Side-chain requirements of a minibinder against a Berkelbacteria VOC family protein

The surface covered by the binder was a stretch of β-strands and bordering loops on a VOC family protein from Berkelbacteria bacterium. It presented aromatic and methionine side chains interspersed with polar and charged ones. The starting design, a 63-residue minibinder, laid its second helix along this surface and made a few further contacts through its first.

Target sequence: MDSIVHFEIPVNVPKEAKKFYNEVFGWNISQWGQQEYWMAVTTEVDEQSQRPKNPGAINGGIFKREGVFKGPIVTIAVADIETALSKIEVAGGKKVRGKEPVGEMGWTAYFEDNQGNLMGLWQSKA

Starting design: SKKEKEKRLKELRKRAERILEDKEEMEEEMKAKGYSDDIINMYASMFMHHYAIVMLLIEQLEQ

The two are predicted to dock like this:
Amino acid sequence: MDSIVHFEIPVNVPKEAKKFYNEVFGWNISQWGQQEYWMAVTTEVDEQSQRPKNPGAINGGIFKREGVFKGPIVTIAVADIETALSKIEVAGGKKVRGKEPVGEMGWTAYFEDNQGNLMGLWQSKA
Amino acid sequence: SKKEKEKRLKELRKRAERILEDKEEMEEEMKAKGYSDDIINMYASMFMHHYAIVMLLIEQLEQ
Repeated sequence: MDSIVHFEIPVNVPKEAKKFYNEVFGWNISQWGQQEYWMAVTTEVDEQSQRPKNPGAINGGIFKREGVFKGPIVTIAVADIETALSKIEVAGGKKVRGKEPVGEMGWTAYFEDNQGNLMGLWQSKA
Repeated sequence: SKKEKEKRLKELRKRAERILEDKEEMEEEMKAKGYSDDIINMYASMFMHHYAIVMLLIEQLEQ
């Protein structure tokens, strides 16, 4: 069983979105310098693993809406992205962007499910 | 237009390269300040998620 581990929210006005999620839900939204991507912390993390401490809780990101990004994207952790992409294609979805490294931490990919939703995949390095 | 598409692609590719450069600068700055690798990698993943979003825009535009 593969779980959701990350989310990304496209927003029109980042300053207004940061204020909204902080005031309504208590999220901690932070930016490194002037990067147009904000880390959205919704729950405490373990400092060593950087994983959420609360079972079932996830953290994510916020970014400026551009182009084709219509709504929130959820990311599903899988043991092997290439295997998942093959299963997705057989099940009526399609690959949008293949497996790409995320620094030294793992890999990400994107797919469209059989309902037309843009979704993410994550694979951790062993 | 075709010319506007090419200008947009050039801009997006430059943004993607800048994100990776800024990530390296952040990593060097945080290492110099004594932050742990775990914390540095958490911030680095933020940059790489941003990079992935920009690369998606490029791929969509090239279609």

All structures were computed, and every effect on binding was a prediction drawn from how a model rated the interface, with nothing measured. Each mutant was built on, and compared with, the best design up to that point, termed the current lead. Edited residues always belonged to the binder.

The first mutant combined Asp38→Met/Ile39→Ser/Leu56→Tyr/Leu57→Glu. Asp38 had rested against target Gln48 and Ile39 had grazed Gln50, while both leucines packed on target Phe69, with Leu56 also reaching Tyr110 and Leu57 reaching Glu66. The mutant underperformed in silico, and the starting design was kept. No reliable binding mode emerged. A carboxylate placed beside target Glu66 may have been repelled, but the four edits could not be separated.

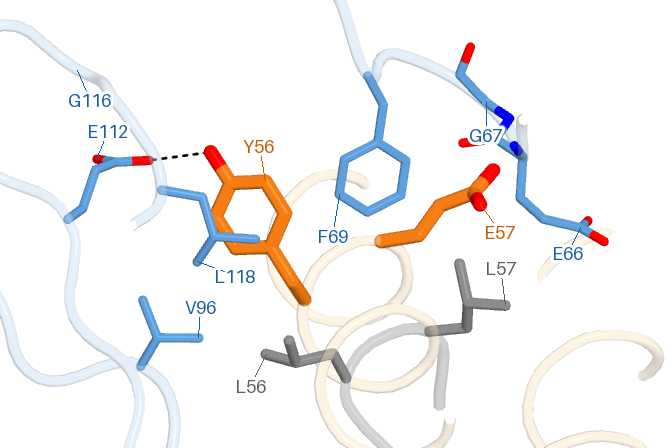
Leu56→Tyr/Leu57→Glu near target Glu66, Phe69 and Leu118, with old side chains in gray, new ones in orange and target residues in blue. These views use one predicted model apiece and draw its polar contacts as dashes; only those that persist from model to model count as bonds in the text.

Glu59→Gln altered a second-helix residue that had packed on target Arg97 and formed a salt bridge with it. The predicted effect was positive, and this mutant became the current lead. Gln59 still lay against Arg97 and hydrogen-bonded both to it and to the backbone of target Val96. An amide can donate hydrogen bonds as well as accept them, which a carboxylate cannot, and the added backbone bond plausibly made up for the lost charge pair.

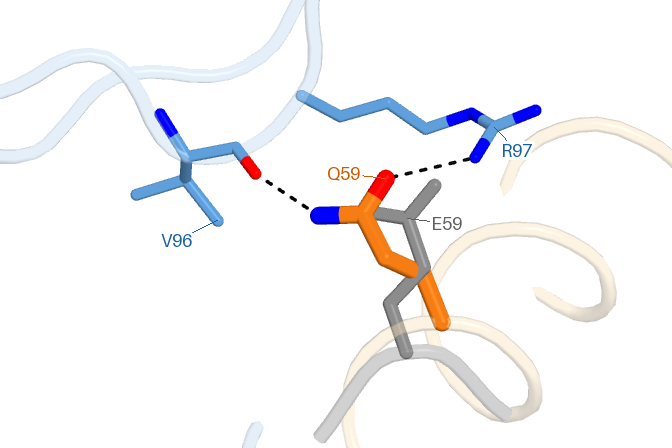
Glu59→Gln beside target Val96 and Arg97.

Ile19→Asn/Met26→Gln/Tyr43→His/Leu57→Tyr involved both helices. Ile19 had brushed target Gln35, Met26 and Tyr43 had covered Trp32, Tyr43 had also met Met39, and Leu57 had lain on Glu66 and Phe69. This combination was far inferior by the score and was discarded. The model could not place it with confidence. More polar neighbors may have suited the target's Trp32 indole poorly, although no single edit could be blamed.

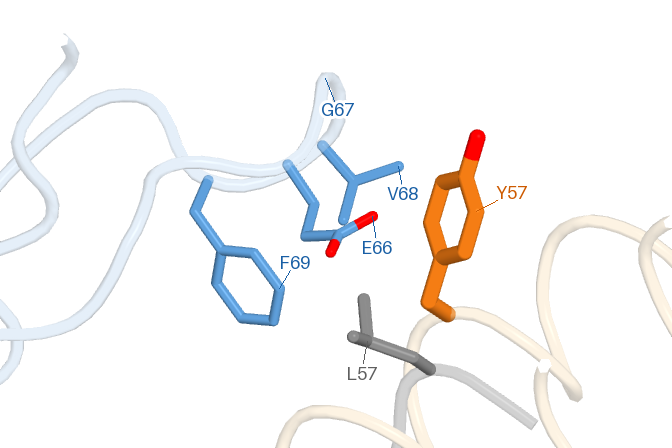
Leu57→Tyr beside target Glu66, Val68 and Phe69.

Leu57→Tyr recurred in Leu12→Phe/Arg15→Ala/Met42→Ala/Leu57→Tyr. Besides the Leu57 contacts, the affected sites were a glancing touch of Leu12 on target Glu66, a salt bridge from Arg15 to that same glutamate, and Met42 packing on Gln50. The edits were predicted to diminish binding greatly and were dropped. Phe12 lay against target Glu66, Ala42 still met Gln50, and Tyr57 added Phe63 and a hydrogen bond to the Lys64 backbone, but Ala15 made no lasting contact. Losing the salt bridge was one possible cause, and crowding by the tyrosine was another.

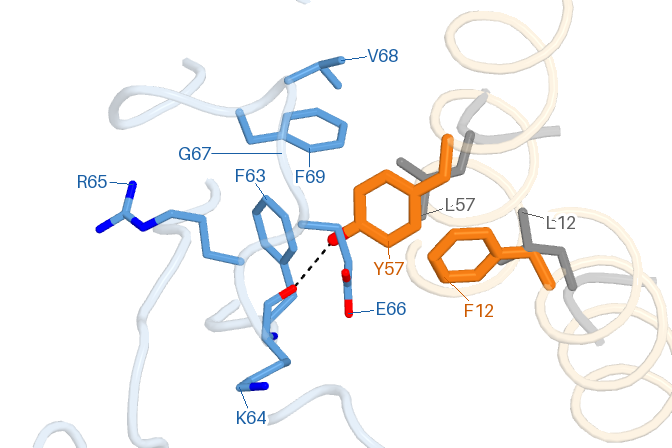
Leu57→Tyr and Leu12→Phe near target Phe63, Lys64, Glu66 and Phe69.

His50→Leu replaced an imidazole that had hydrogen-bonded to target Gln35 and packed on Glu36 and Tyr37. It underperformed the current lead in silico and was not retained. Leucine still touched target Gln35 and Tyr37 but could offer no side-chain hydrogen bond, suggesting that this site preferred a polar ring to purely aliphatic bulk.

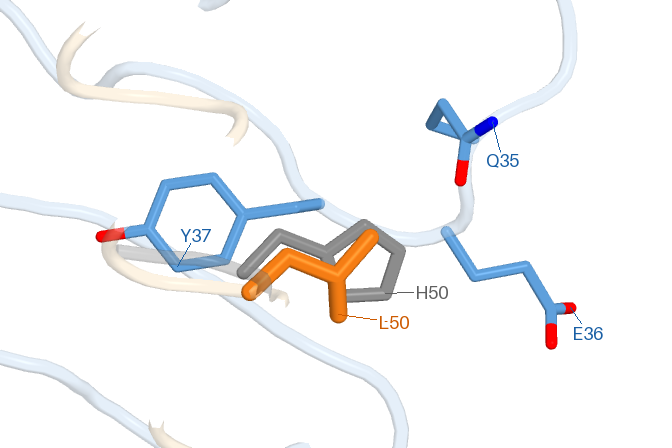
His50→Leu with target Gln35, Glu36 and Tyr37.

The neighboring histidine, which sat against target His6 and Tyr37, was changed by His49→Tyr. The predicted effect was neutral, so the current lead stood. Tyrosine kept both partners, and one polar ring apparently served about as well as the other.

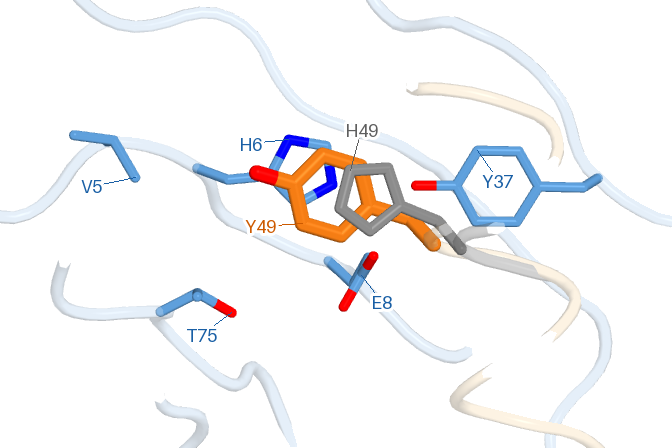
His49→Tyr with target His6, Glu8, Tyr37 and Thr75.

In Asp22→Asn/His50→Val/Ile53→Met/Leu57→Ile, two of the original residues, Asp22 and His50, had been hydrogen-bonded to target Gln35. Ile53 had packed on target Tyr37, Phe63 and Phe69, and Leu57 on Glu66 and Phe69. The mutant was inferior by the score and was set aside. Asn22 and Ile57 preserved the earlier contacts, and Met53 extended to target Glu8, but Val50 touched only Tyr37. Binder Met26 and Met30 also left target Trp32. The missing hydrogen bond at position 50 echoed the leucine result, though it was only one candidate explanation.

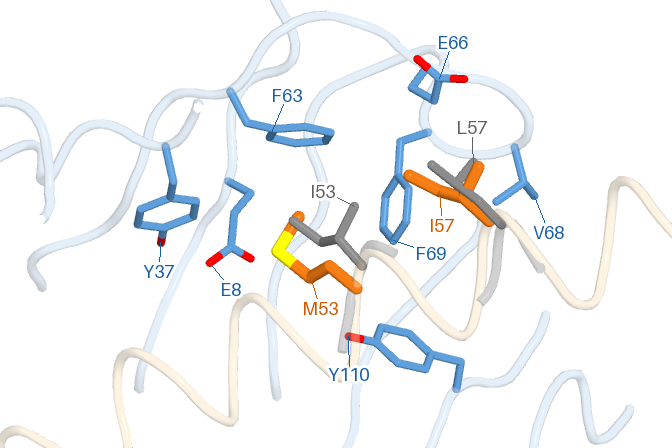
Ile53→Met and Leu57→Ile among target Glu8, Tyr37, Phe63, Glu66 and Phe69.

Gln59→Val concerned the amide that bonded to target Arg97 and the Val96 backbone. Predicted binding was essentially unchanged, and Gln59 was kept. Valine only skimmed those two residues, while binder Ala52 picked up target Tyr110 and Met55 picked up Arg97. The amide's hydrogen bonds thus seemed dispensable. The earlier gain may have owed as much to removing glutamate, which the contacts alone did not explain.

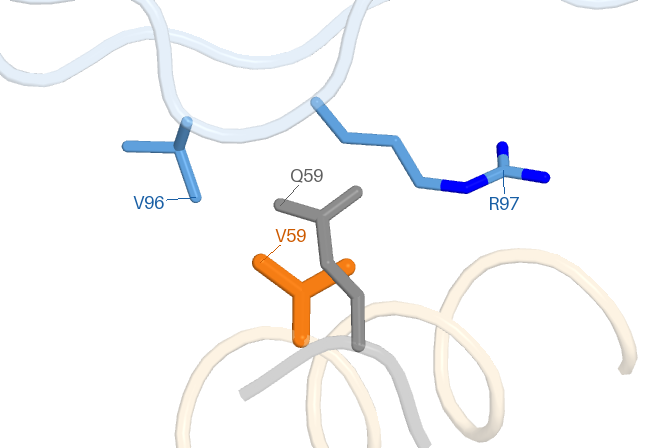
Gln59→Val beside target Val96 and Arg97.

Tyr43→Met/Phe47→Tyr/His49→Ala/Ile53→Pro ran along the middle of the second helix. Tyr43 had contacted target Trp32 and Met39, Phe47 had contacted Trp32 and Gln35, His49 had met His6 and Tyr37, and Ile53 had sat among Tyr37, Phe63 and Phe69. The predicted effect was strongly negative, and none of the edits was adopted. No dependable complex was obtained. The alanine stripped away a contacting ring and the proline could have distorted the helix, but their shares were unresolved.

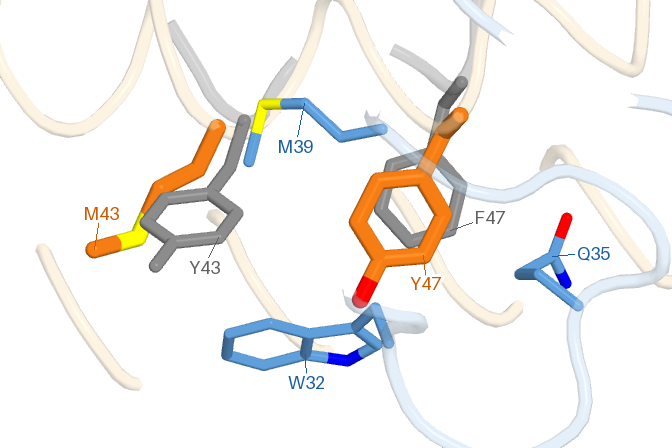
Phe47→Tyr and Tyr43→Met, overlaid on the earlier design's pose, near target Trp32, Gln35 and Met39.

Ile53→Pro was then made alone, at the residue facing target Tyr37, Phe63 and Phe69. It underperformed by a wide margin in silico and was rejected. The placement was again uncertain, so this edit sufficed to produce a loss like the preceding one. Proline lacks the backbone NH needed for helical hydrogen bonding, and it probably bent the helix where it crossed the aromatic cluster.

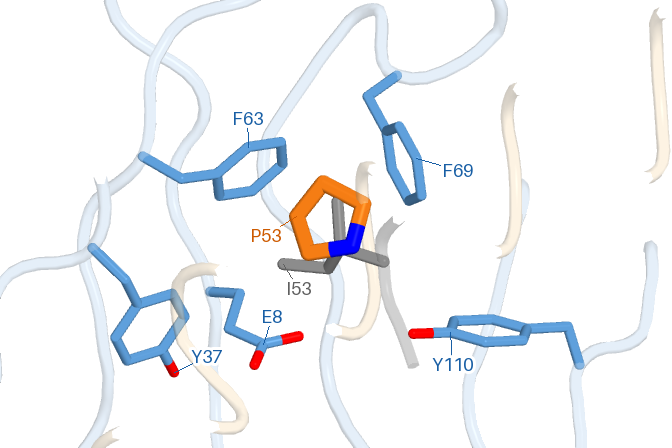
Ile53→Pro, overlaid on the earlier design's pose, near target Tyr37, Phe63, Phe69 and Tyr110.

One turn further along, Leu56→His changed a side chain nestled among target Val68, Phe69, Arg97 and Tyr110. It was predicted to diminish binding, and the leucine stayed. Histidine held on to the other partners but lost Val68. A flat, polar ring presumably fitted this largely hydrophobic site less well than a branched aliphatic chain.

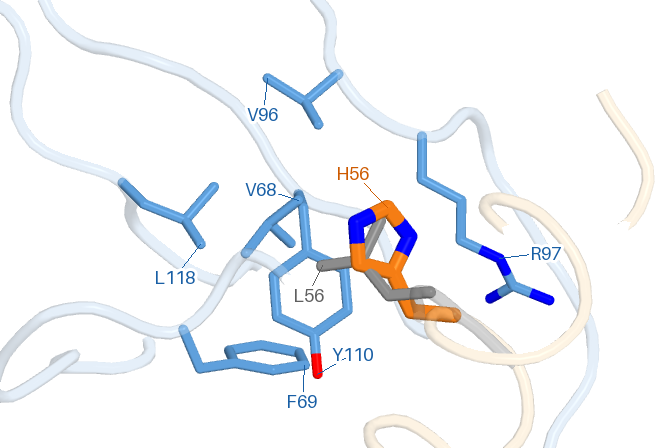
Leu56→His among target Val68, Phe69, Arg97 and Tyr110.

Asp22→Glu/Met42→Tyr/Ser45→Glu/Ile53→Met was spread across the interface. Asp22 had hydrogen-bonded to target Gln35, Met42 had lain on Gln50, Ser45 on Met105, and Ile53 on Tyr37, Phe63 and Phe69. The mutant outperformed the current lead in silico and replaced it, carrying all four edits forward. Glu22 packed on target Gly33 and Gln35, bonded to the Gln34 backbone, and bonded through its own backbone to Trp32. Tyr42 met target Val45 and hydrogen-bonded to Asn59, while Glu45 added Trp122. Met53 exchanged target Tyr37 for Glu8, kept both phenylalanines, and bonded through its backbone to Tyr110. Longer side chains seemed to reach more of the surface, but none could be credited alone, and Met53 had also appeared in an inferior mutant.

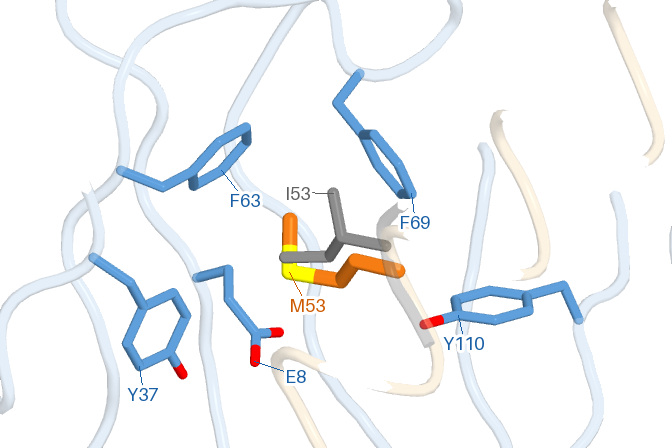
Ile53→Met among target Glu8, Tyr37, Phe63, Phe69 and Tyr110.

Glu25→Leu/Tyr42→Leu/His49→Phe/Met55→Asp followed. Glu25 and Met55 had been only marginally in touch with target Trp32 and Arg97, respectively. Tyr42 had engaged target Val45 and Asn59, and His49 now lay on His6, Thr75 and Trp122. The predicted effect was negative, leaving the current lead in place. Phe49 kept the histidine's partners and Asp55 formed a salt bridge with target Arg97, but Leu25 had no stable partner and Leu42 scarcely reached Val45. Loss of the hydrogen bond to Asn59 may have contributed, and a charge pair with Arg97 again failed to guarantee an advantage.

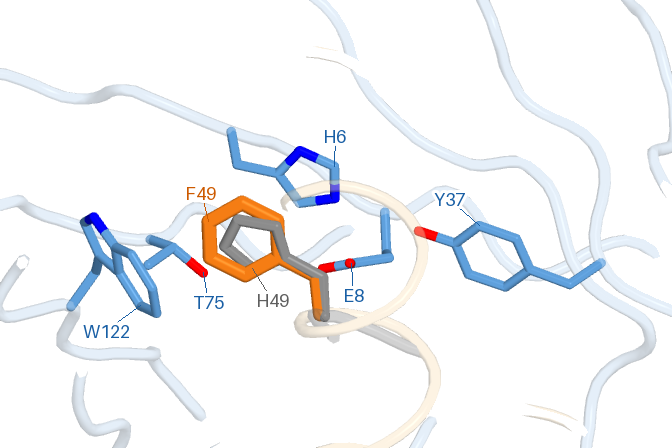
His49→Phe with target His6, Thr75 and Trp122.

Leu57→Phe enlarged the residue lying on target Glu66, Gly67 and Phe69. It proved inferior by the score and was not carried forward. The ring retained Glu66 and Phe69 but lost Gly67, and binder Leu56 slipped off target Val68. Extra bulk may have disturbed the fit against this loop, consistent with both Tyr57 mutants.

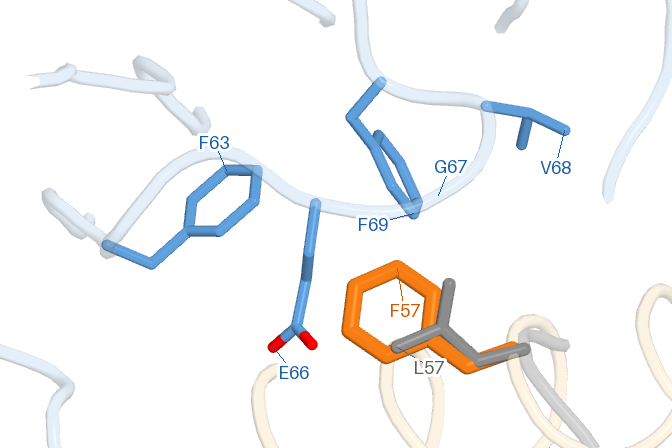
Leu57→Phe against target Glu66, Gly67, Val68 and Phe69.

Met53→Arg introduced a charge where methionine had packed on target Glu8, Phe63 and Phe69 and made a backbone bond to Tyr110. This edit was predicted to diminish binding, so Met53 remained. Arginine kept those contacts and added a salt bridge to target Glu8, but binder Leu56 and Leu57 lost Val68 and Gly67, respectively. The ion pair probably did not repay the cost of fitting a long, charged group beside the phenylalanines.

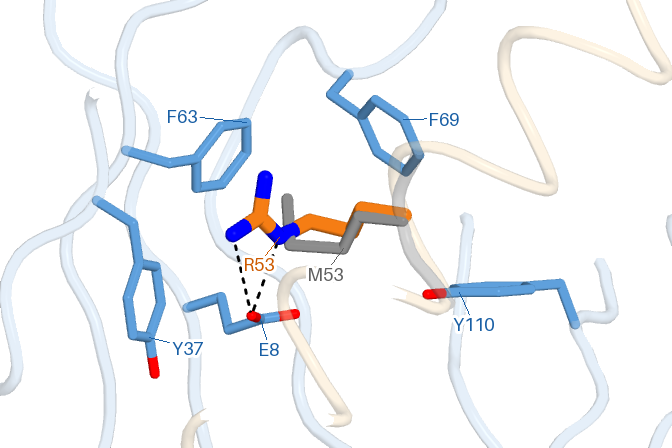
Met53→Arg among target Glu8, Phe63, Phe69 and Tyr110.

Near the start of the second helix, Ile39→Ala shortened a side chain that had come to rest on target Glu47. The change was predicted to boost binding, and the mutant became the current lead. Ala39 packed on target Ser49 and Gln50. Around it, binder Ser36 bonded to the target's Gln48 backbone, Asp38 shifted to Ser49, and Tyr42 moved from Val45 to Gln50. The small methyl group appeared to let this polar loop settle closer to the helix.

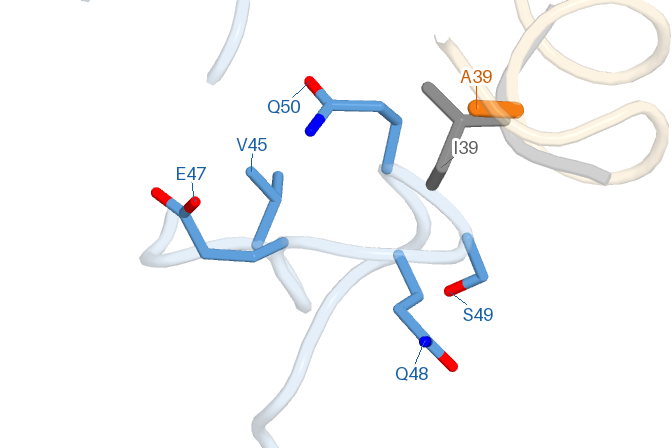
Ile39→Ala beside target Glu47, Gln48, Ser49 and Gln50.

Tyr42→Trp exchanged the ring that packed on target Gln50 and Arg51 and hydrogen-bonded to Asn59. The mutant underperformed in silico, and tyrosine was retained. Tryptophan touched target Gln50 and Asn59 but lost both the hydrogen bond and Arg51. As with Leu42, the result suggested that the phenolic hydroxyl mattered more than hydrophobic bulk.

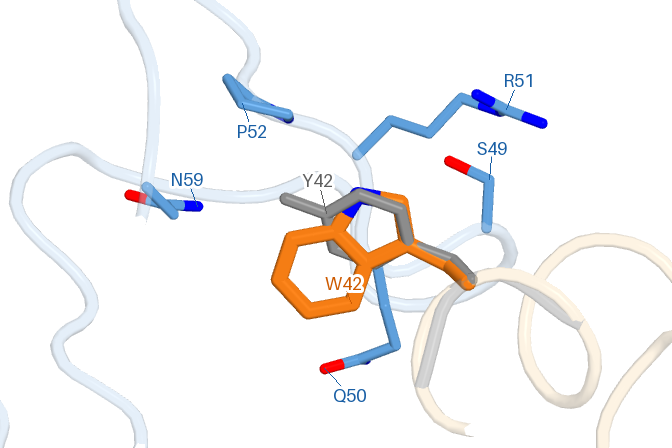
Tyr42→Trp near target Gln50, Arg51 and Asn59.

The best design overall carried Asp22→Glu/Ile39→Ala/Met42→Tyr/Ser45→Glu/Ile53→Met/Glu59→Gln. It was far superior to the starting design by the score, and its interface was modelled with confidence.

Final design: SKKEKEKRLKELRKRAERILEEKEEMEEEMKAKGYSDDAINYYAEMFMHHYAMVMLLIQQLEQ

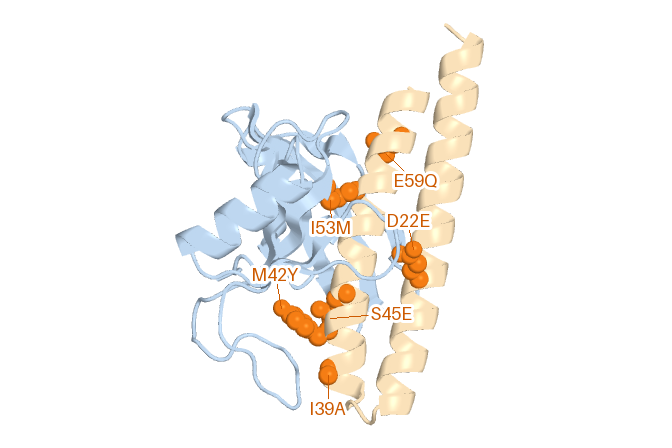
The whole final complex, with the target in pale blue, the binder in pale orange and side chains that differ from the start as orange spheres.

Taken together, the predictions favored an unbroken second helix with uncharged, nonaromatic side chains against the target's Phe63, Phe69 and Tyr110: methionine or isoleucine at binder position 53, and leucine at 56 and 57. Beside these they favored polar rings, namely histidine at 50 against target Gln35 and Tyr37, histidine or tyrosine at 49 against His6, and tyrosine at 42 bonding to Asn59. At the edges, a small residue at binder position 39 suited the target's Ser49 and Gln50, and a neutral one at 59 suited Val96 and Arg97.

The best model also paired binder Arg15 with target Glu66, Glu45 with Arg51, and Glu22 with the Gln34 backbone, and it covered Trp32 with Met26 and Phe47, although none of these was tested singly. The predictions disfavored proline or arginine at binder position 53, histidine at 56, aromatic bulk at 57, and replacements that removed the hydrogen bonds at 42 or 50. Adding a salt bridge was not in itself enough to improve predicted binding.